Designing a minibinder against MmeI

The target is MmeI, a type IIL restriction-modification enzyme from Corynebacterium, and the sequence used may represent a single domain.

Target sequence: MAPTTVFDRATIRHNLTEFKLRWLDRIKQWEAENRPATESSHDQQFWGDLLDCFGVNARDLYLYQRSAKRASTGRTGKIDMFMPGKVIGEAKSLGVPLDDAYAQALDYLLGGTIANSHMPAYVVCSNFETLRVTRLNRTYVGDSADWDITFPLAEIDEHIEQLAFLADYETSAYREEEKASPGSLSG

Starting binder, 69 residues in three helices: MEEKKYNFKEFFRFFIKYFQKFVSSDSPEYYAYYLGIAQNFYRTFKHKMDPKQKRQIRKLIDYIKRKLK

In silico complex, binder last:
Amino acid sequence: MAPTTVFDRATIRHNLTEFKLRWLDRIKQWEAENRPATESSHDQQFWGDLLDCFGVNARDLYLYQRSAKRASTGRTGKIDMFMPGKVIGEAKSLGVPLDDAYAQALDYLLGGTIANSHMPAYVVCSNFETLRVTRLNRTYVGDSADWDITFPLAEIDEHIEQLAFLADYETSAYREEEKASPGSLSG
Amino acid sequence: MEEKKYNFKEFFRFFIKYFQKFVSSDSPEYYAYYLGIAQNFYRTFKHKMDPKQKRQIRKLIDYIKRKLK
């Protein structure tokens, strides 16, 4: 076995079910207290809990944070979750449109401090109640392989295949379409 | 400049400027990736774009498609 944990699909589904129940309960508490989800400390916990579902060690969360310059300001900020060549993740407060999270992710990617070979294949955006997963086109012209899917948190356990790339040990069953892209990483 | 907020007009201008710079770098192995970014940008933000901005991003997309031929 590789040095990382390999979870089967049933285990991942169970973990995502517990994850969604925990976070749905938090959203319910925030709404009942009439507090907007402006508490930024929840962003890191959200990403760590999500990565744990796939067996990615949450204690290594700091390894996935990355400082990057923003194109819009020229100033350095911290990306919520970044795995070179794999994913950039950005969260916004409850009720904020997901396109704001996507804009912030692009602001980091185009700011001049992320090398082309580190550009992610995926963007994950969240405002806790809704997620959008975008696979960026990594093939040459004419055959766009990009896609995106938006789903509520309550349905996250139904989207294992769209989230399986998060695992460091992704099997061929979860990653075949990503590996089939000719020319990716040919820099 | 304050880092806290930016309006869409300023963000759009930076996106176009930086994106054209990356595409013009003659790294053809990344053109398909940049096409995907541009197409996703249009799909995501077209509801915030005025007609001039829509024309600019469509011209950029067309340019990248031609470079890939």
């Amino acid at each position: 076995m590789a040095p990382t944990t390999v979870f089967d699909r049933a285990t991942i589904r169970h973990n995502l079910t517990e994850f969604k129940l925990r976070w749905l309960d938090r959203i319910k508490q925030w709404e009942a207290e009439n507090r907007p989800a402006t508490e930024s400390s929840h962003d890191q916990q959200f990403w760590g809990d999500l990565l744990d579902c796939f067996g990615v060690n949450a204690r290594d969360l700091y390894l996935y944070q990355r400082s990057a310059k923003r194109a819009s300001t020229g100033r350095t900020g911290k990306i919520d979750m970044f795995m070179p060549g794999k994913v950039i993740g950005e969260a916004k407060s409850l009720g904020v449109p997901l396109d704001d999270a996507y804009a912030q992710a692009l602001d980091y990617l185009l700011g001049g401090t992320i090398a082309n070979s580190h550009m992610p294949a995926y963007v994950v955006c969240s405002n806790f109640e809704t997620l959008r997963v975008t696979r960026l086109n990594r093939t040459y012209v004419g055959d766009s392989a990009d896609w995106d899917i938006t789903f509520p948190l309550a349905e996250i356990d139904e989207h294992i295949e769209q989230l399986a790339f998060l695992a460091d040990y992704e099997t061929s069953a979860y990653r075949e379409e990503e590996k089939a892209s000719p020319g990716s990483l040919s820099g | 400049m304050e880092e806290k907020k930016y309006n869409f007009k300023e963000f759009f201008r930076f996106f176009i400027k930086y994106f054209q710079k990356f595409v013009s770098s003659d790294s053809p192995e990344y053109y398909a990736y940049y096409l995907g970014i541009a197409q996703n940008f249009y799909r995501t933000f077209k509801h915030k774009m005025d007609p001039k901005q829509k024309r600019q991003i469509r011209k950029l997309i067309d340019y990248i498609k031609r470079k890939l031929k």

The site centres on a target helix bearing Tyr102, Ala103, Leu106 and Leu110. Around it lie Ala71, Asn116, Met119, the loop from Leu136 to Tyr140, and several aspartates. All structures and binding effects described here come from computation, with none measured. Each variant is made from, and compared with, the best design so far.

1. What happens with glutamate in place of Tyr18 and phenylalanine in place of Tyr33? Prediction: the pair impairs binding and is dropped. In the binder's first helix, Glu18 loses the tyrosine's contact with target Ala71. In the second, Phe33 lacks the hydroxyl to hydrogen-bond with the backbone of target Pro120 and leaves Leu136, though it gains a backbone bond to Arg138. Either mutation could be responsible.

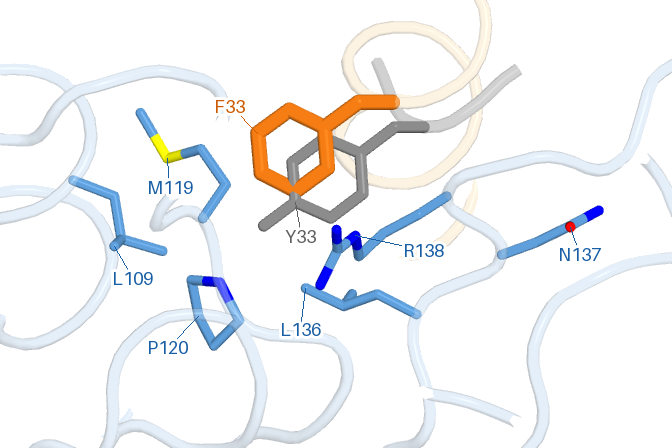
Phenylalanine (orange) in place of Tyr33 (gray), with target Met119, Pro120, Leu136 and Arg138 in blue. Each close-up shows one of several predicted models, with close polar atoms joined by dashes; some don't hold up in repeat predictions, and the text doesn't count them.

2. How does the binder fare with phenylalanine in place of Tyr18 and arginine in place of Gln39? Prediction: this variant comes out ahead, and both mutations are kept. The less polar ring at 18 trades target Ala71 for the larger, hydrophobic Leu110. On the second helix, Gln39 only grazes target Asp146, whereas arginine forms a salt bridge with it and a hydrogen bond to the Gly142 backbone. Both changes plausibly contribute.

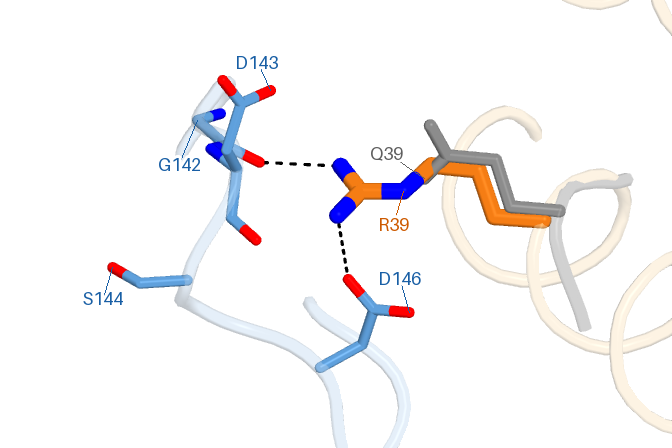
Arginine in place of Gln39, near target Gly142, Asp143 and Asp146.

3. What about serine in place of Gly36, in the second helix? Prediction: the mutation improves binding and is carried forward. Glycine hardly reaches the target, but serine rests against its Leu136 and Asn137 and hydrogen-bonds to Asp146 and the Asn137 backbone. A small hydroxyl group seems to satisfy these polar partners well, even though binder Arg43 loses its salt bridge to Asp146.

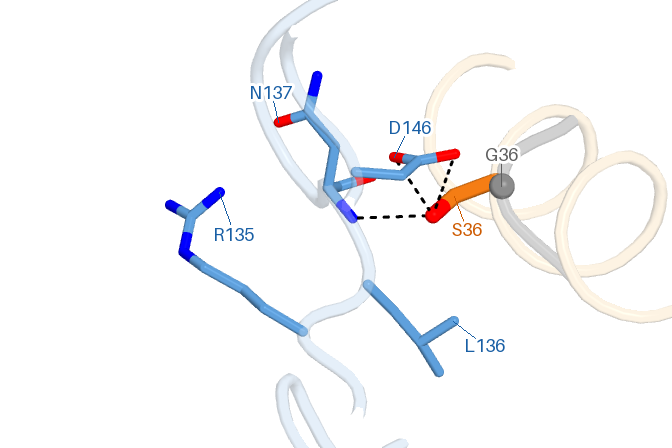
Serine in place of Gly36, beside target Leu136, Asn137 and Asp146.

4. What follows from methionine in place of Ile37 and tyrosine in place of Thr44? Prediction: the combination is advantageous and is adopted. Both sit in the second helix. Flexible methionine settles against target Leu106 and Leu110, where isoleucine makes only glancing contacts. Tyrosine gives up threonine's hydrogen bond to target Arg132 but still lies against it and Tyr102, and reaches farther to hydrogen-bond with Thr134 and Asp148. Their shares of the gain cannot be separated.

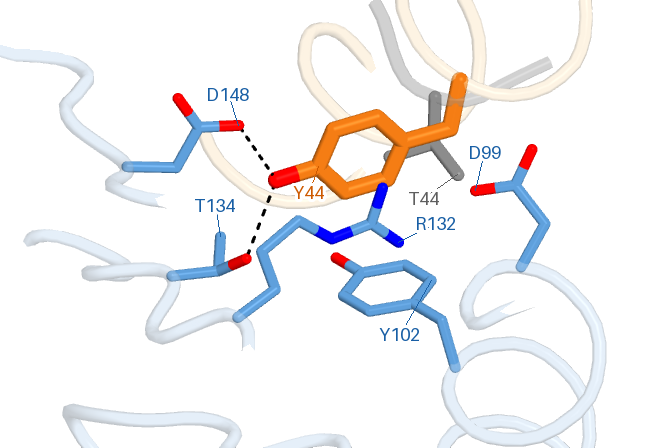
Tyrosine in place of Thr44, among target Tyr102, Arg132, Thr134 and Asp148.

5. How does isoleucine in place of Tyr30, early in the second helix, affect binding? Prediction: it is harmful and is discarded. Both side chains touch target Asn116, so the contacts do not explain the result. A broad ring may cover this polar surface better than a short, branched chain.

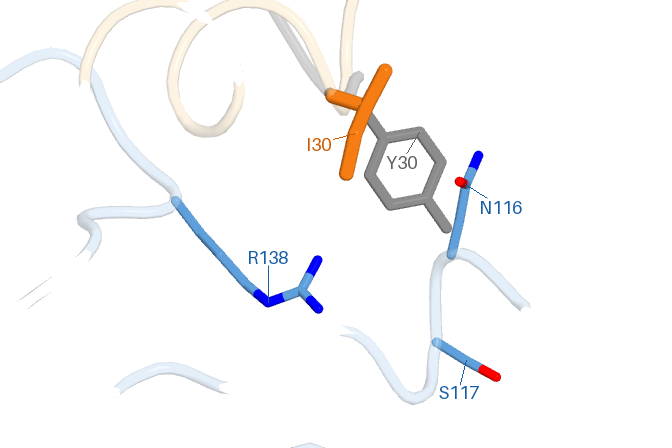
Isoleucine in place of Tyr30, near target Asn116, Ser117 and Arg138.

6. And isoleucine in place of Tyr30 together with glutamate in place of Lys52? Prediction: the variant falls behind, so neither mutation stays. Ile30 again meets target Asn116, while position 52, in the third helix, has no lasting target contact with either charge. Since isoleucine alone is also unfavorable, it is the likelier cause.

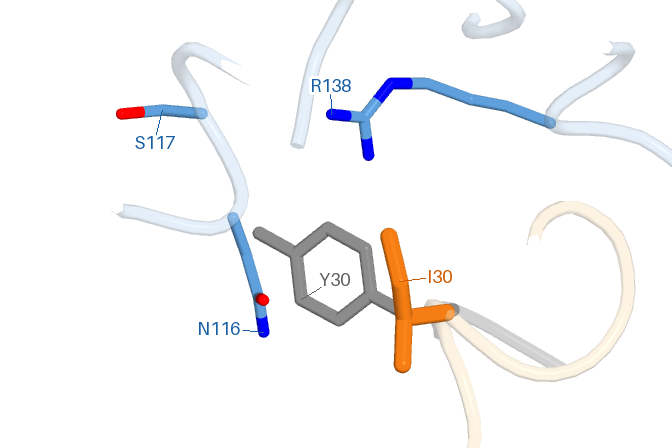
Isoleucine in place of Tyr30 in the double mutant, with target Asn116, Ser117 and Arg138.

7. What does leucine in place of Met1 do? Prediction: it is harmless but brings no gain, and methionine remains. Neither side chain engages the target from the binder's tip, which probably explains why exchanging one hydrophobic group for another matters so little.

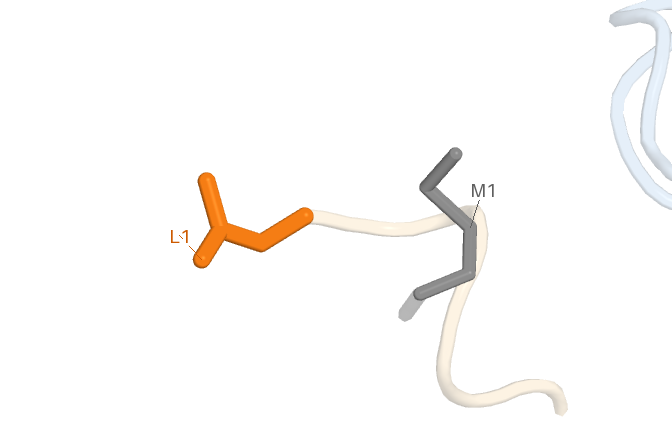
Leucine in place of Met1, with the old binder laid onto the new pose and no target residue close enough to draw.

8. What is the effect of phenylalanine in place of Tyr34, in the second helix? Prediction: the mutation is tolerated, though not adopted. Removing the hydroxyl removes a hydrogen bond to target Asn116, but the ring still leans on Asn116 and Met119. That bond apparently adds little, perhaps because water can satisfy the same groups.

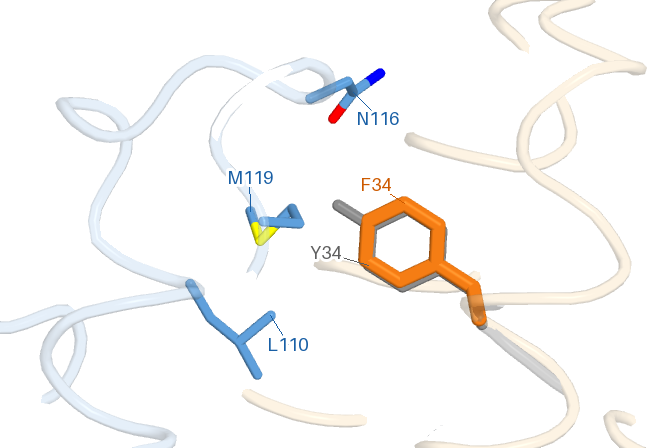
Phenylalanine in place of Tyr34, near target Leu110, Asn116 and Met119.

9. How do arginine in place of Glu29 and methionine in place of Tyr30 perform? Prediction: this variant is less likely to bind and is set aside. Position 29 only brushes target Arg138 either way, but arginine puts like charges near each other. Met30 touches target Asn116 and adds Met119, while binder Tyr34 loses its hydrogen bond to Asn116. Charge repulsion or the missing ring at 30 could account for the decline.

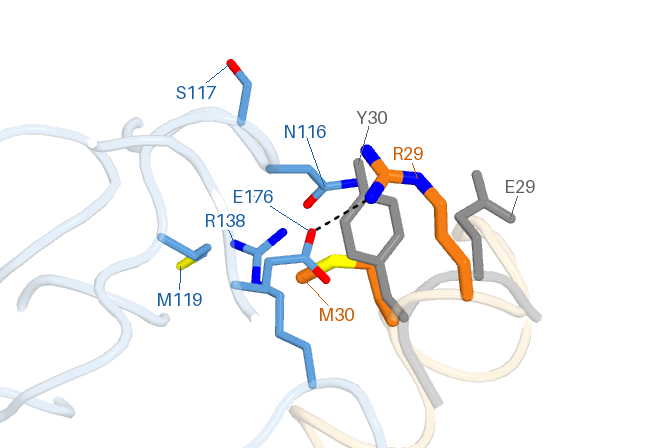
Methionine in place of Tyr30 and arginine in place of Glu29, with target Asn116, Met119 and Arg138.

10. What comes of tryptophan in place of Phe11 and isoleucine in place of Arg39? Prediction: together they are damaging, and both are rejected. In the first helix, the larger ring keeps target Ala103 and Leu106 and adds Asp107. Uncharged Ile39 loses arginine's salt bridges, which by now involve both target Asp143 and Asp146, and binder Lys65 also lets go of Asp143. Lost charge pairing is the likely reason, although tryptophan is not tested alone.

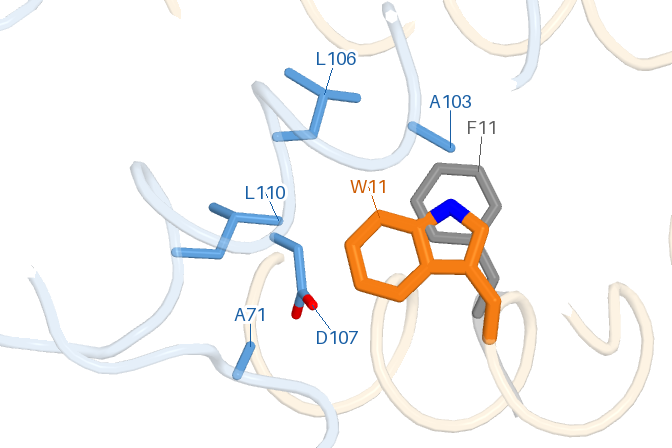
Tryptophan in place of Phe11, facing target Ala103, Leu106 and Asp107.

11. What if the binder has leucine in place of Phe18? Prediction: binding is impaired, so phenylalanine stays. The ring sits against target Leu110, whereas leucine only skims Leu110 and Ala71. Binder Phe22 gains contact with Leu110, seemingly without compensating. Reach may matter more here than hydrophobicity alone.

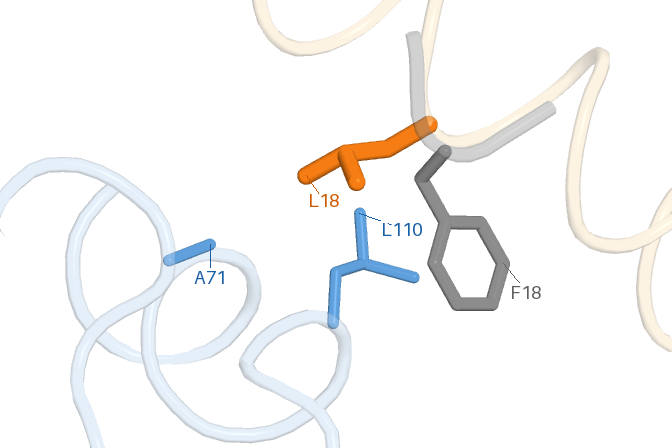
Leucine in place of Phe18, near target Ala71 and Leu110.

12. How about isoleucine in place of Glu3 and glutamine in place of Phe18? Prediction: the variant comes out level and is not taken up. Ile3, in the binder's opening loop, gains contact with target Ala103. Glutamine, though polar, maintains the contact with target Leu110, and binder Phe22 joins it there. A ring at 18 thus seems dispensable in this setting, although the added contacts may mask a cost.

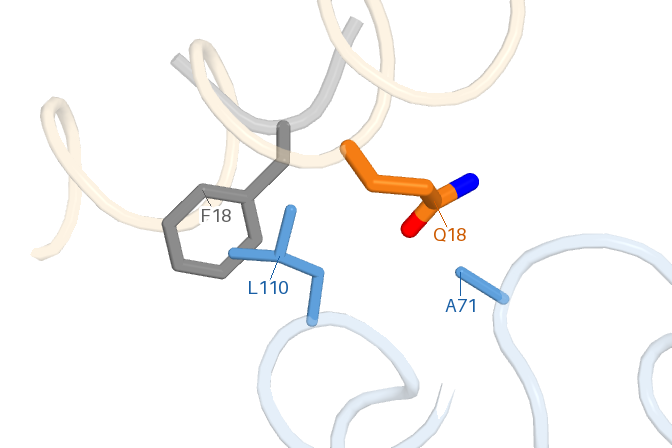
Glutamine in place of Phe18, near target Ala71 and Leu110.

13. What results from glycine in place of Phe14 and serine in place of Asn40? Prediction: the pair is helpful and becomes the best design so far. Glycine surrenders most of the ring's contact with target Ala71 and Ser72, while binder Glu10 now meets Ser72. In the second helix, the shorter serine leaves target Thr134 to touch and hydrogen-bond with Tyr102. That bond may outweigh the lost ring, or less bulk may ease the fit, but neither mutation is isolated.

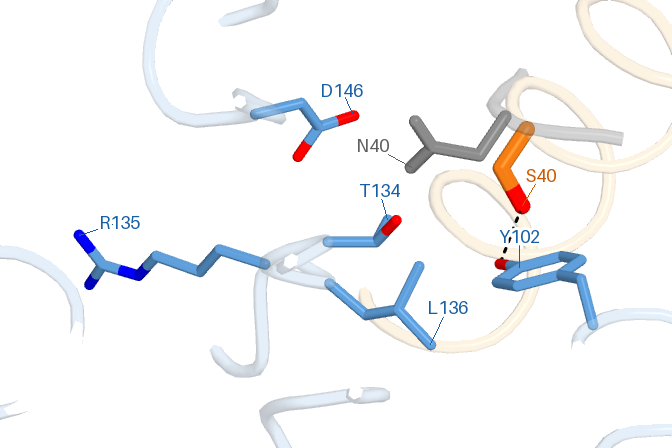
Serine in place of Asn40, with target Tyr102 and Thr134.

14. Where do tyrosine in place of Phe18 and arginine in place of Lys65 lead? Prediction: the variant comes out behind and is abandoned. Tyr18 touches both target Ala71 and Leu110, but binder Tyr34 loses its close fit against Asn116 and Met119. In the third helix, Arg65 keeps lysine's charge yet loses the salt bridge to target Asp143. These losses may explain the result, without showing which mutation matters more.

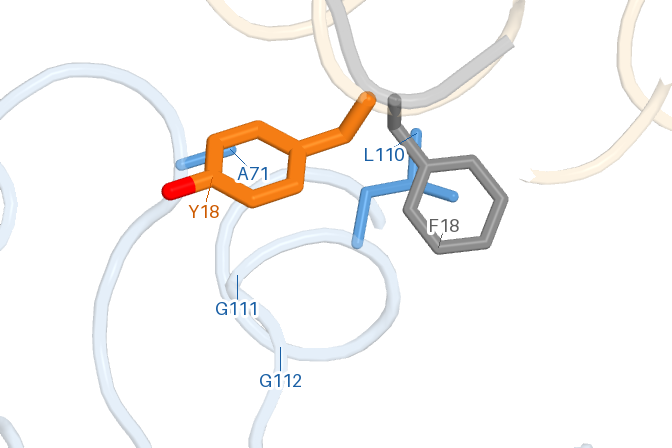
Tyrosine in place of Phe18, near target Ala71 and Leu110.

15. What changes with leucine in place of Phe41 and histidine in place of Phe45? Prediction: binding is about the same, and both phenylalanines stay. On the second helix, Leu41 retains target Leu106 and adds Tyr102. The more polar His45 hydrogen-bonds to the backbone of target Asp99 but leaves Tyr102 and Ala103. Binder Ser36 and Ser40 each lose a hydrogen bond, so gains and losses may cancel.

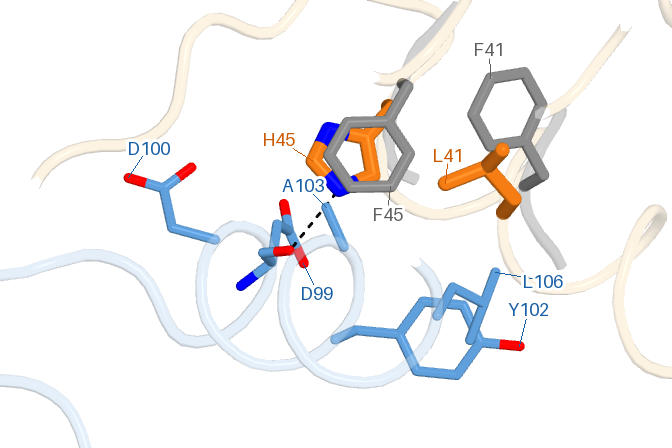
Histidine in place of Phe45 and leucine in place of Phe41, along target Asp99, Tyr102, Ala103 and Leu106.

The best design overall is variant 13, which carries Gly14, Phe18, Ser36, Met37, Arg39, Ser40 and Tyr44. It is predicted to bind far better than the starting binder, and its interface is modelled with confidence.

Final sequence: MEEKKYNFKEFFRGFIKFFQKFVSSDSPEYYAYYLSMARSFYRYFKHKMDPKQKRQIRKLIDYIKRKLK

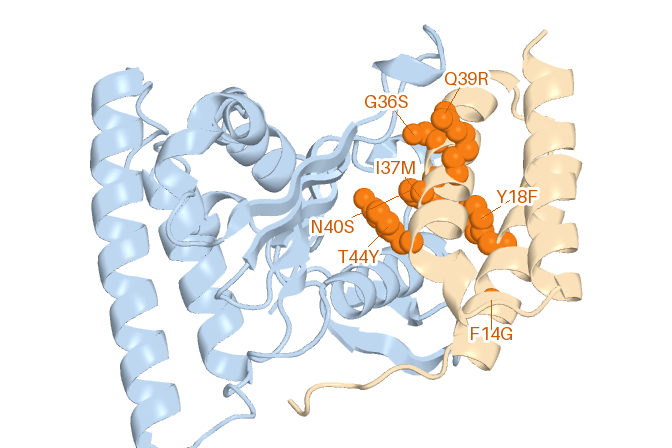
The final complex, with the target pale blue, the binder pale orange and side chains that differ from the start as orange spheres.

The predictions favor a hydrophobic core, with binder Phe11, Phe15, Phe18, Met37, Phe41 and Phe45 covering the target helix from Tyr102 to Leu110. Around it they favor polar groups of suitable length. Binder Ser36, the only gain isolated by a single mutation, bonds to target Asn137 and Asp146, while Ser40 meets target Tyr102 and the longer Tyr44 reaches Thr134 and Asp148. Positive charges at binder Arg39, Arg43 and Lys65 complement target Asp146, Asp148 and Asp143, and binder Tyr30 and Tyr33 cover the region around target Asn116 and Pro120.

The model most clearly disfavors isoleucine at binder position 30 and leucine at 18. Evidence from paired mutations also cautions against removing the charge at 39, replacing Lys65, or combining glutamate at 18 with loss of the Tyr33 hydroxyl. The first residue, the Tyr34 hydroxyl and the rings at 41 and 45 appear more open to change.